Client: The target is the predicted transcriptional regulator YdeE from Aneurinibacillus, possibly just one domain of it.
Target sequence: MIDPRIITSNEMNVIGVATQTTNQREAEGNGEIPKLWGRFATEQIDKDIPNKQRENQILSVYTDYENGVHGKYSYIIGSQVSNFSNVPDGMVAKRIPHSTYAVFTSNKGDISTVVPEAWAFIWSWFQESDMERAFTYDFELYDERSLDRNNAEVDIYIAIK
Starting nanobody sequence: QVQLVESGGGSVQAGGSLRLSCAASGTISIIEQMGWFRQAPGKEREGVAALNTESGSTYYADSVKGRFTVSLDNAKNTVYLQMNSLKPEDTALYYCAAAKGFWPWLLKPKAYNYWGQGTQVTVSA

Here is the predicted structure of the unmutated complex.
């Protein structure tokens, strides 16, 4: 993987389904993130999100950090939307503020391999960098580059101070 | 590594039934998503049914809803496709597929890591 790009992004509106978890819970098996992806896929949640800005784009959002990488956080799977009209029952609406990000592009490969490897690289990179994570909103962007899960490339946006 | 072996294909008259099996072996504990696909000669491979191996939740293509049922036998690590009220247009080579983790496009071949070699289903008028 290569060094990140620094990007300032405008406010984004996201509607999706959410859960709360910890990195420890996810590491122990029976984590909440795979359950939410399973629900998102099987219930076809993507088709129920109103007001989408793009039809071929999914965001997974990490936010509400209680203690950085060590505490609880909220995890949301959804889409970028133009407004919050008609949010379905059981979904959440989140406004991601204007922010500056370090944007990391994963290696190209199987999603279940390259995304975890990208996160491992990100954690190591910040330990050796002068940049500090903000722990406000971080997200993975799934677009046309990730439609083939066996040969996917995913951008990971890490909010920085 | 995961191996998938389909069986149960054959010839049947329209209105009949068949049950396909997909036996999984290897490092199957990592498999969270299973699917059934089919391919008729000269056609693209299309998704038929999908199953979440943890929750048991299922999803079906519109063309087979109410006629086909996918199920899992955890003790045998085998996924089944019960096909009822078969029609000539169901004639195809049927494939079992599996994935590590979930991908939202359940009926797209690109959502799956592992594939069987297929079993032929032929439905005569």
């Amino acid at each position: 993987m290569i060094d990140p790009r620094i990007i300032t992004s405008n406010e984004m509106n996201v509607i999706g389904v959410a859960t709360q978890t910890t990195n420890q819970r996810e590491a122990e098996g029976n984590g909440e993130i795979p359950k939410l992806w399973g629900r998102f896929a099987t219930e076809q949640i993507d088709k129920d999100i109103p007001n989408k800005q793009r039809e071929n784009q999914i965001l997974s959002v990490y936010t509400d950090y209680e203690n950085g990488v060590h505490g609880k956080y909220s995890y949301i799977i959804g889409s970028q939307v133009s407004n919050f009209s008609n949010v379905p029952d059981g979904m959440v609406a989140k406004r991601i503020p204007h922010s500056t990000y370090a944007v990391f592009t994963s290696n190209k490969g199987d999603i279940s391999t390259v995304v975890p490897e990208a996160w491992a690289f990100i954690w190591s990179w910040f330990q050796e960098s002068d940049m500090e994570r903000a722990f406000t909103y971080d997200f993975e962007l799934y677009d046309e580059r990730s439609l083939d899960r066996n040969n996917a490339e995913v951008d990971i946006y890490i909010a920085i101070k | 590594q995961v191996q998938l072996v389909e069986s149960g294909g054959g010839s049947v008259q329209a209105g009949g039934s068949l049950r396909l099996s997909c036996a999984a072996s290897g490092t199957i504990s990592i498999i969270e998503q299973m699917g059934w696909f089919r391919q008729a000669p000269g056609k693209e491979r299309e998704g038929v049914a999908a199953l979440n191996t943890e929750s048991g939740s299922t999803y079906y293509a519109d063309s087979v809803k109410g006629r086909f049922t996918v199920s899992l036998d955890n003790a045998k690590n085998t996924v089944y496709l019960q096909m009822n009220s078969l029609k000539p247009e169901d004639t195809a080579l049927y494939y079992c597929a599996a994935a590590k983790g979930f991908w939202p496009w359940l009926l797209k071949p690109k959502a799956y890591n592992y594939w069987g070699q297929g079993t032929q289903v032929t439905v005569s008028a």

Consultant: All the structures and binding outcomes here are computational predictions, and none has been measured.

Client: Numbering sequentially along each chain, what does K100Q in the nanobody's CDR3 do?

Consultant: It scores level with the starting design. K100 forms a salt bridge with target D110, which neutral glutamine gives up. Q100 keeps the backbone hydrogen bond to target R149 and adds contact with target S112. Elsewhere, binder W103 gains a hydrogen bond and binder N113 loses one. These changes may cancel, and the starting design remains the current lead.

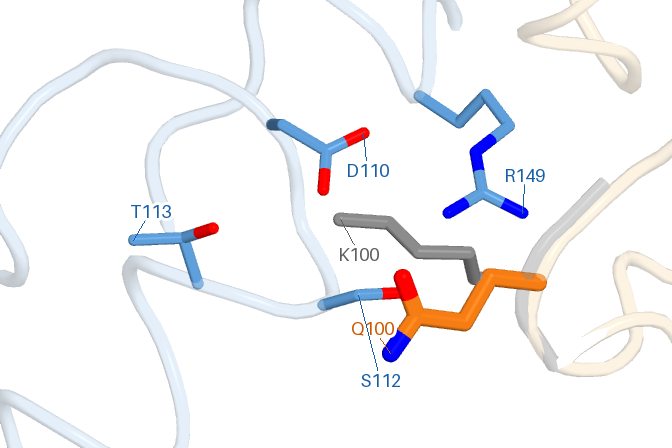
K100Q beside target D110, S112, T113 and R149, with the old side chain gray, the new one orange and target residues blue. Each close-up shows one of several predicted models, with close polar atoms joined by dashes; the discussion ignores those that don't recur across predictions.

Client: What about Y59L in CDR2, with F102S and W105V in CDR3?

Consultant: That variant scores far below the current lead. In the lead, Y59 rests against target Q44, F102 against target W37 and G38, and W105 against target I58 and L147. The variant cannot be placed reliably on the target. Shrinking three aromatic side chains may remove too much packing surface, but no single substitution can be blamed.

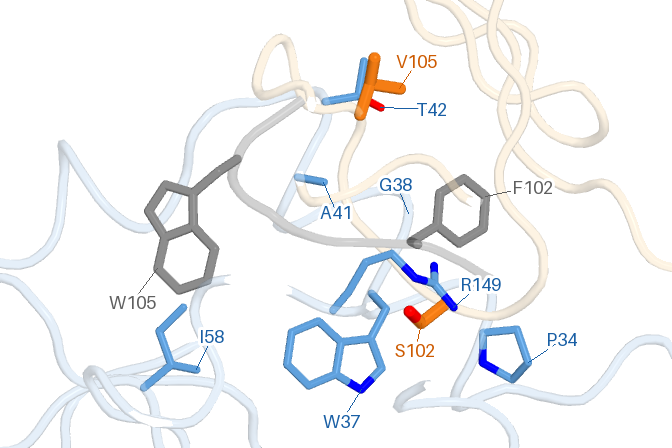
F102S and W105V laid onto the earlier design's pose, with target P34, W37, G38, A41, T42, I58 and R149.

Client: And W105R alone?

Consultant: By the score, it is essentially a tie, so it is not kept. Arginine loses the tryptophan's contact with target I58, stays against target L147 and adds a hydrogen bond to target N56. Its long carbon stem and polar tip seem a fair exchange for the ring.

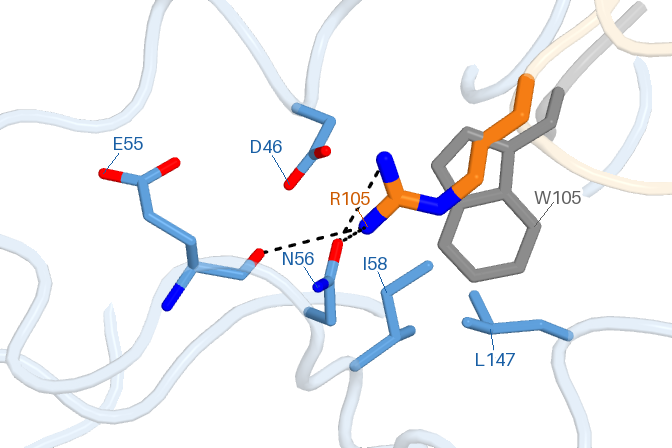
W105R with target D46, E55, N56, I58 and L147.

Client: How does N113D, further along CDR3, fare?

Consultant: It is inferior by the score. N113 hydrogen-bonds to target D110 and N150 and lies against target R149. The variant's own contacts are uncertain, but aspartate lacks the amide's hydrogen-bond donor and would put a negative charge beside target D110, a plausible reason for the decline.

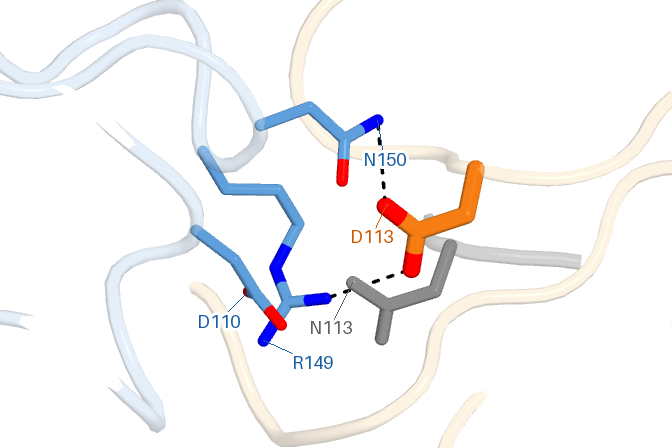
N113D with target D110, R149 and N150.

Client: What happens with E32L in CDR1?

Consultant: This one scores above the starting design and becomes the current lead. E32 only grazes target P34, and leucine makes no lasting contact. A backbone hydrogen bond to target R149 shifts from binder K100 to G101. Removing a negative charge may help, though the direct contacts do not explain the gain.

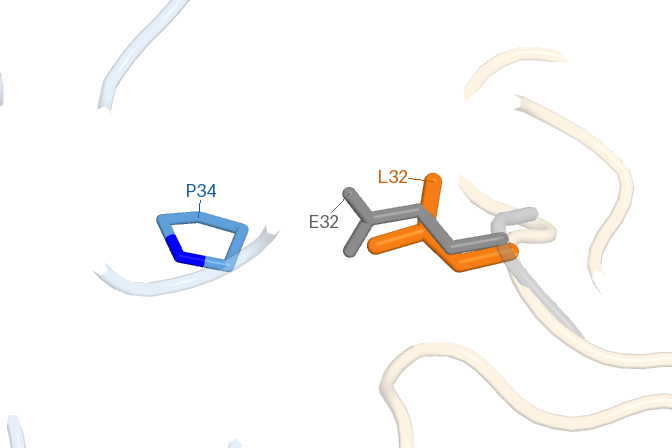
E32L with target P34.

Client: Suppose I28T in CDR1, S55D in CDR2 and W105R are added together.

Consultant: The combination is superior by the score, and all three are carried forward. Positions 28 and 55 have no persistent target contact before or after. W105 lies against target N56, I58 and L147, whereas arginine hydrogen-bonds to N56 and keeps L147. Binder S57 also loses contact with target T42. W105R alone makes little difference in the starting design, so the source of this gain is unresolved.

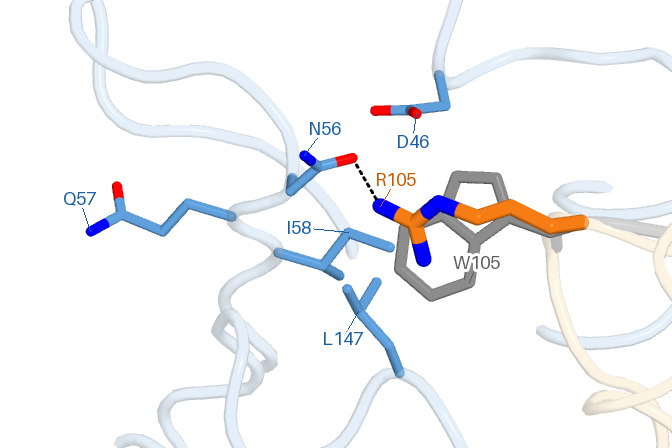
W105R with target D46, N56, Q57, I58 and L147.

Client: How about N52I in CDR2, plus F102Y and A111G in CDR3?

Consultant: Together they score far below the current lead. There, F102 covers target P34, W37 and G38 on a helix, N52 brushes target G38 and T42, and A111 just reaches target R149. No dependable arrangement emerges for the variant. Tyrosine's hydroxyl might fit poorly against the helix, isoleucine might crowd it, or glycine might loosen the loop, but these effects cannot be separated.

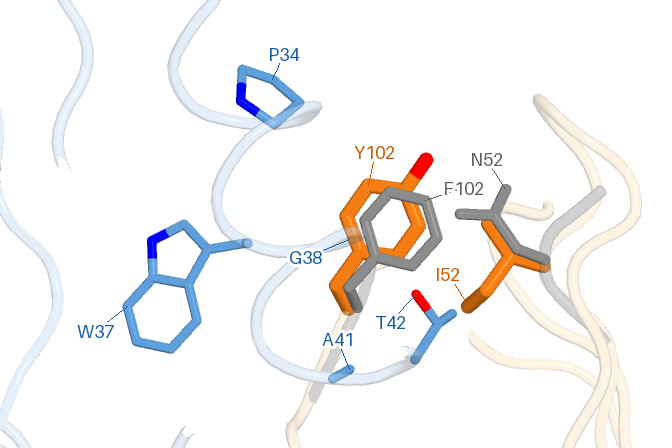
F102Y and N52I with target P34, W37, G38, A41 and T42.

Client: What does Y112H in CDR3 do?

Consultant: It is markedly inferior by the score. Y112 makes a backbone hydrogen bond to target N150, while the variant's position on the target is uncertain. Histidine could in principle make the same backbone bond, so that contact does not explain the loss. The tyrosine ring may instead support the shape of CDR3.

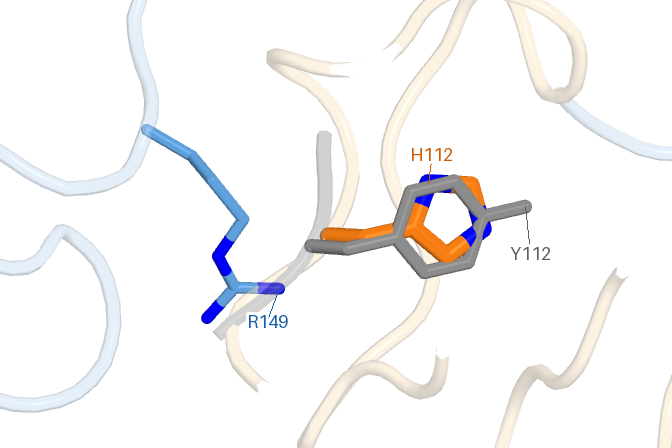
Y112H with target R149.

Client: Back at binder position 32, what about L32K?

Consultant: Lysine scores above leucine and joins the current lead. Neither holds a steady contact with the target, and binder R105 loses its hydrogen bond to target N56, so the contacts offer no explanation. The progression from glutamate to leucine to lysine would fit a longer-range preference for positive charge here, though that is an inference.

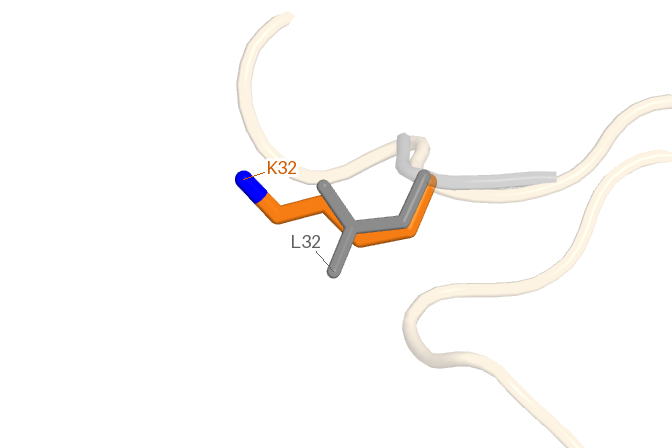
L32K, with no target residue close enough to be drawn.

Client: And Y59L by itself?

Consultant: By the score it is superior, and this variant becomes the current lead. Leucine sits against target Q44 as tyrosine does, and binder K100 gains a backbone hydrogen bond to target S112. A smaller nonpolar side chain may let the nanobody settle more favorably. This also suggests that the earlier drop with Y59L, F102S and W105V owes more to the CDR3 substitutions, although the background differs.

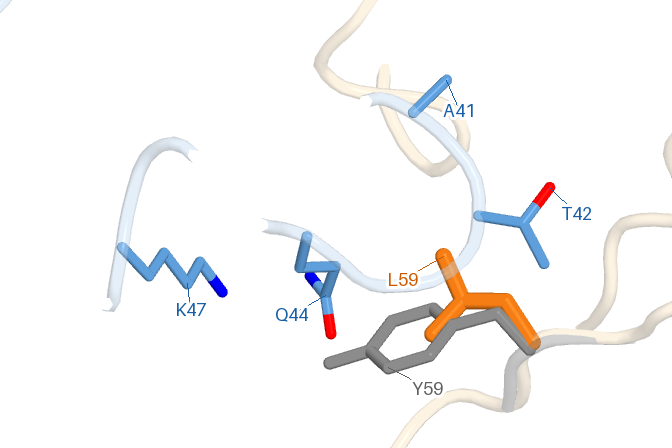
Y59L with target A41, T42, Q44 and K47.

Client: How does K100R compare?

Consultant: It scores about the same, so lysine stays. Arginine preserves the salt bridge to target D110 and the backbone hydrogen bonds to target S112 and R149. It adds a hydrogen bond to target T113, while binder G101 loses its bond to target R149. Either positive side chain appears to serve.

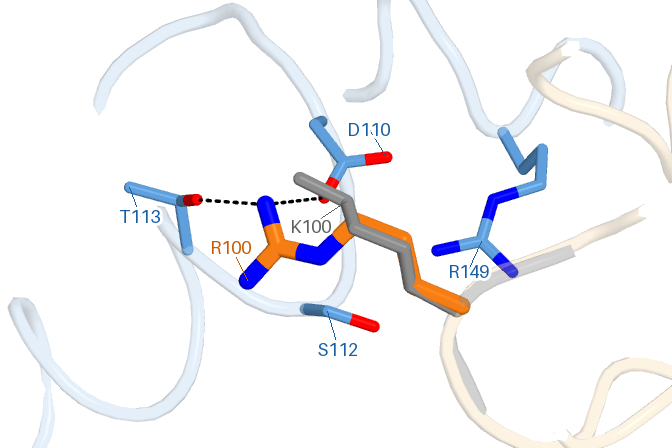
K100R with target D110, S112, T113 and R149.

Client: What is the result of A111E?

Consultant: The variant scores far below the current lead. A111 has only a glancing contact with target R149. Glutamate might look like a partner for that arginine, but no reliable complex is predicted. Perhaps a longer, charged side chain does not fit here, or disturbs the neighboring backbone hydrogen bonds.

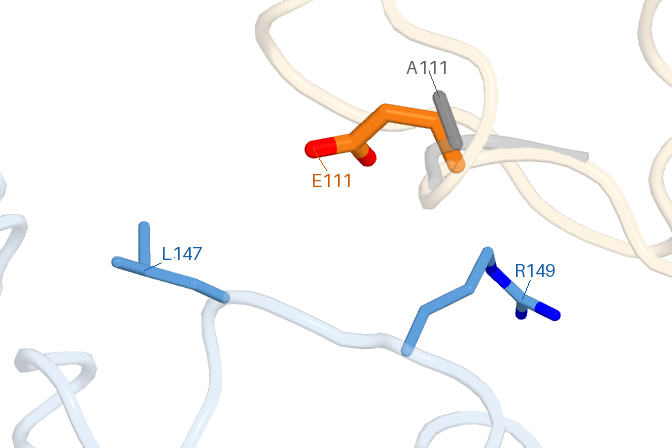
A111E with target L147 and R149.

Client: What if L59Y, F102Y and R105W come together?

Consultant: That set is far inferior by the score. Y59 keeps target Q44 and adds a hydrogen bond to target K47, Y102 covers the same helix residues as phenylalanine, and W105 regains target I58. Binder S57 and P104 also gain contacts, while binder K100 loses its backbone bond to target S112. Added contacts evidently need not mean stronger predicted binding. Undoing the favorable Y59L may contribute, but the individual shares are unknown.

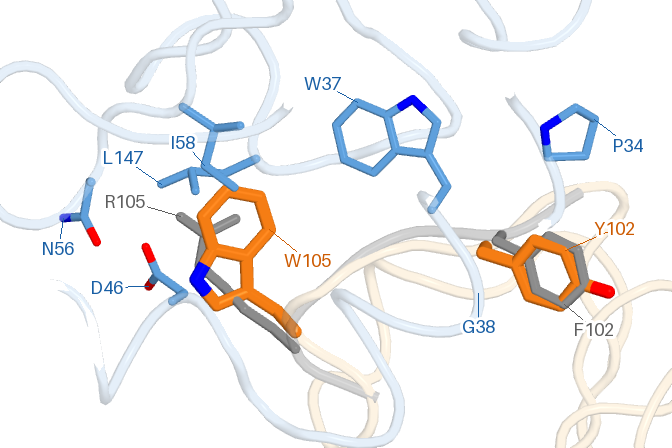
F102Y and R105W with target P34, W37, G38, D46, N56, I58 and L147.

Client: Where does P104Y in CDR3 land?

Consultant: It is on a par with the current lead and is not adopted. Proline nestles against target W37, F40 and I58, and tyrosine keeps these while reaching target A41 and D46. Binder S57 regains target T42, but binder G101 loses its bond to target R149 and binder W103 loses contact with target S146. There seems to be room for a larger ring, with gains offset elsewhere.

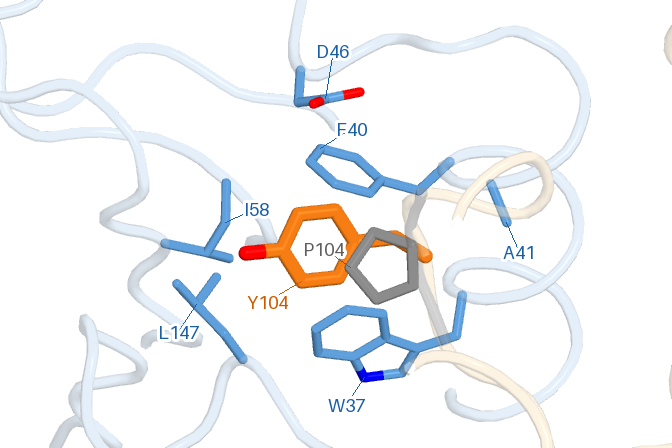
P104Y with target W37, F40, A41, D46, I58 and L147.

Client: And F102V?

Consultant: The score is practically unchanged, and phenylalanine stays. Valine retains target G38 but no longer reaches P34 or W37. Binder W103 trades its packing against target S146 for a hydrogen bond to that residue's backbone, and binder K100 loses its bond to target S112. An aromatic ring thus appears dispensable here, at least when the replacement is nonpolar.

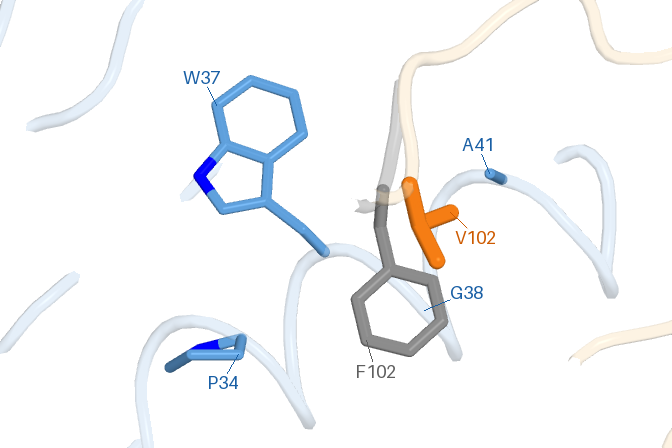
F102V with target P34, W37, G38 and A41.

Client: What about N52L and T58Y in CDR2, with L106T in CDR3?

Consultant: This variant scores far below the current lead. In the lead, L106 rests on target A41, N52 skims target G38 and T42, and T58 lightly meets T42. The variant has no trustworthy placement. Added bulk in CDR2 or a smaller, more polar residue at 106 could spoil the fit along this helix, but neither effect is isolated.

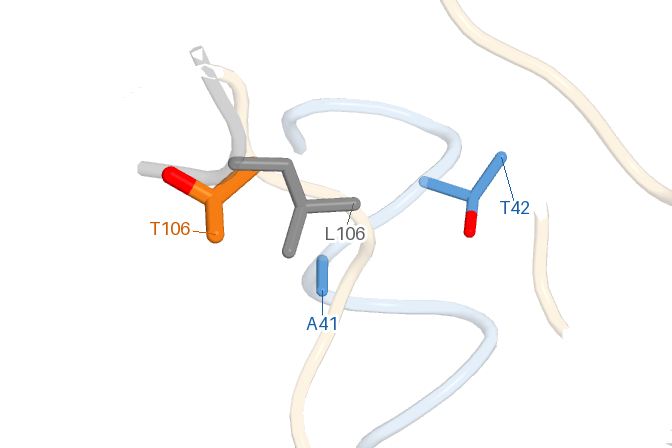
L106T laid onto the earlier design's pose, with target A41 and T42.

Client: How does K110L in CDR3 do?

Consultant: It scores even with the current lead and is not carried forward. Like lysine, leucine lies against target L147 and D148 and makes a backbone-to-backbone hydrogen bond with target R149. The backbone and the carbon portion of the side chain probably matter more than the charge.

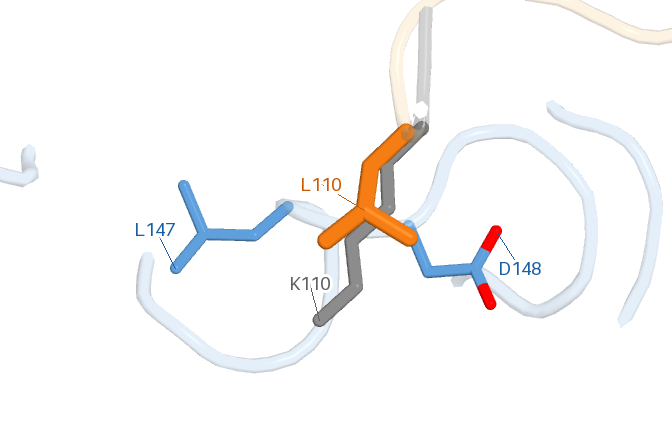
K110L with target L147 and D148.

Client: And L59Y and R105W combined with A111G?

Consultant: By the score, that variant is greatly inferior. Y59 adds a hydrogen bond to target K47, W105 recovers target I58, and glycine, like alanine, hardly reaches target R149. Binder K100 again loses its backbone bond to target S112. Both variants that restore Y59 and W105 fall steeply, which casts suspicion on that pair. However, each carries a third substitution, and here glycine could make the loop too flexible.

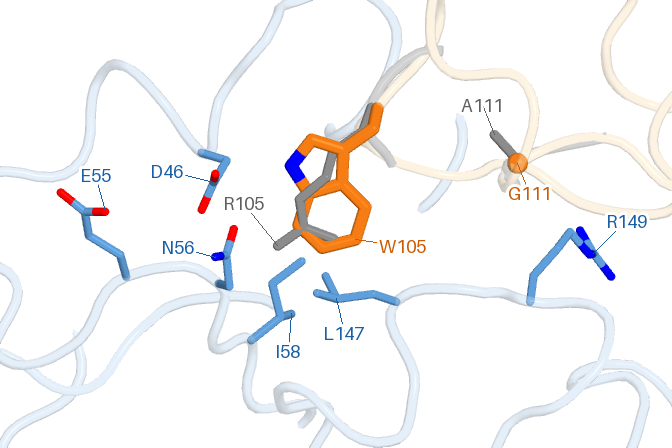
R105W and A111G with target D46, E55, N56, I58, L147 and R149.

Client: Which design is best overall?

Consultant: It is the current lead, carrying I28T, E32K, S55D, Y59L and W105R. It scores far above the starting design, and its interface is predicted with confidence.
Final sequence: QVQLVESGGGSVQAGGSLRLSCAASGTTSIIKQMGWFRQAPGKEREGVAALNTEDGSTLYADSVKGRFTVSLDNAKNTVYLQMNSLKPEDTALYYCAAAKGFWPRLLKPKAYNYWGQGTQVTVSA

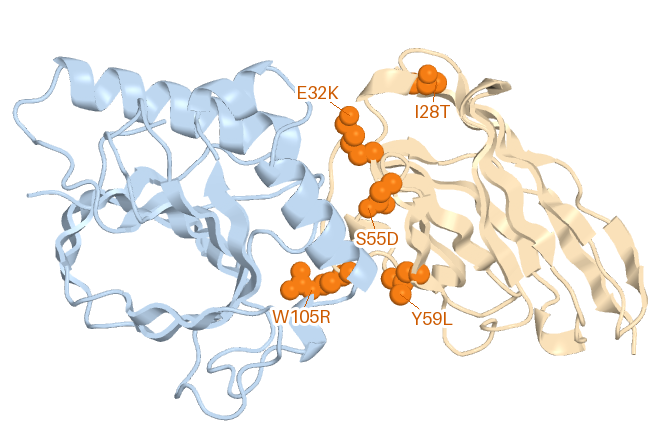
The whole final complex, with the target pale blue, the binder pale orange and the side chains that differ from the start as orange spheres.

Client: So what does this target want from a binder?

Consultant: The predictions favor an interface carried by CDR3, with a nonpolar part and a polar part. Binder F102, P104 and L106 cover the target's helical surface from P34 to A41, while binder W103, which no variant replaces, lies against target I111, Y142, S146 and R149. Position 102 accepts phenylalanine or valine, and 104 accepts proline or tyrosine.

In the polar part, binder K100, G101, K110 and Y112 make backbone hydrogen bonds to target S112, R149 or N150, and binder N113 links target D110 and N150. The predictions favor keeping the amide at 113, tyrosine at 112 and small alanine at 111. They are more permissive at 100, which takes lysine, arginine or glutamine, and at 110, which takes lysine or leucine.

Around that core, they favor leucine over tyrosine at binder position 59, against target Q44, and lysine at binder position 32 despite its lack of steady contact. Arginine suits 105 beside target L147, though its gain comes only in company with I28T and S55D.

They argue against acidic residues at binder positions 111 and 113, and against histidine at 112. Combinations that shrink both 102 and 105, or that include F102Y, A111G, L106T or a nonpolar residue at 52, also lower predicted binding, though the fault cannot be assigned to any one substitution.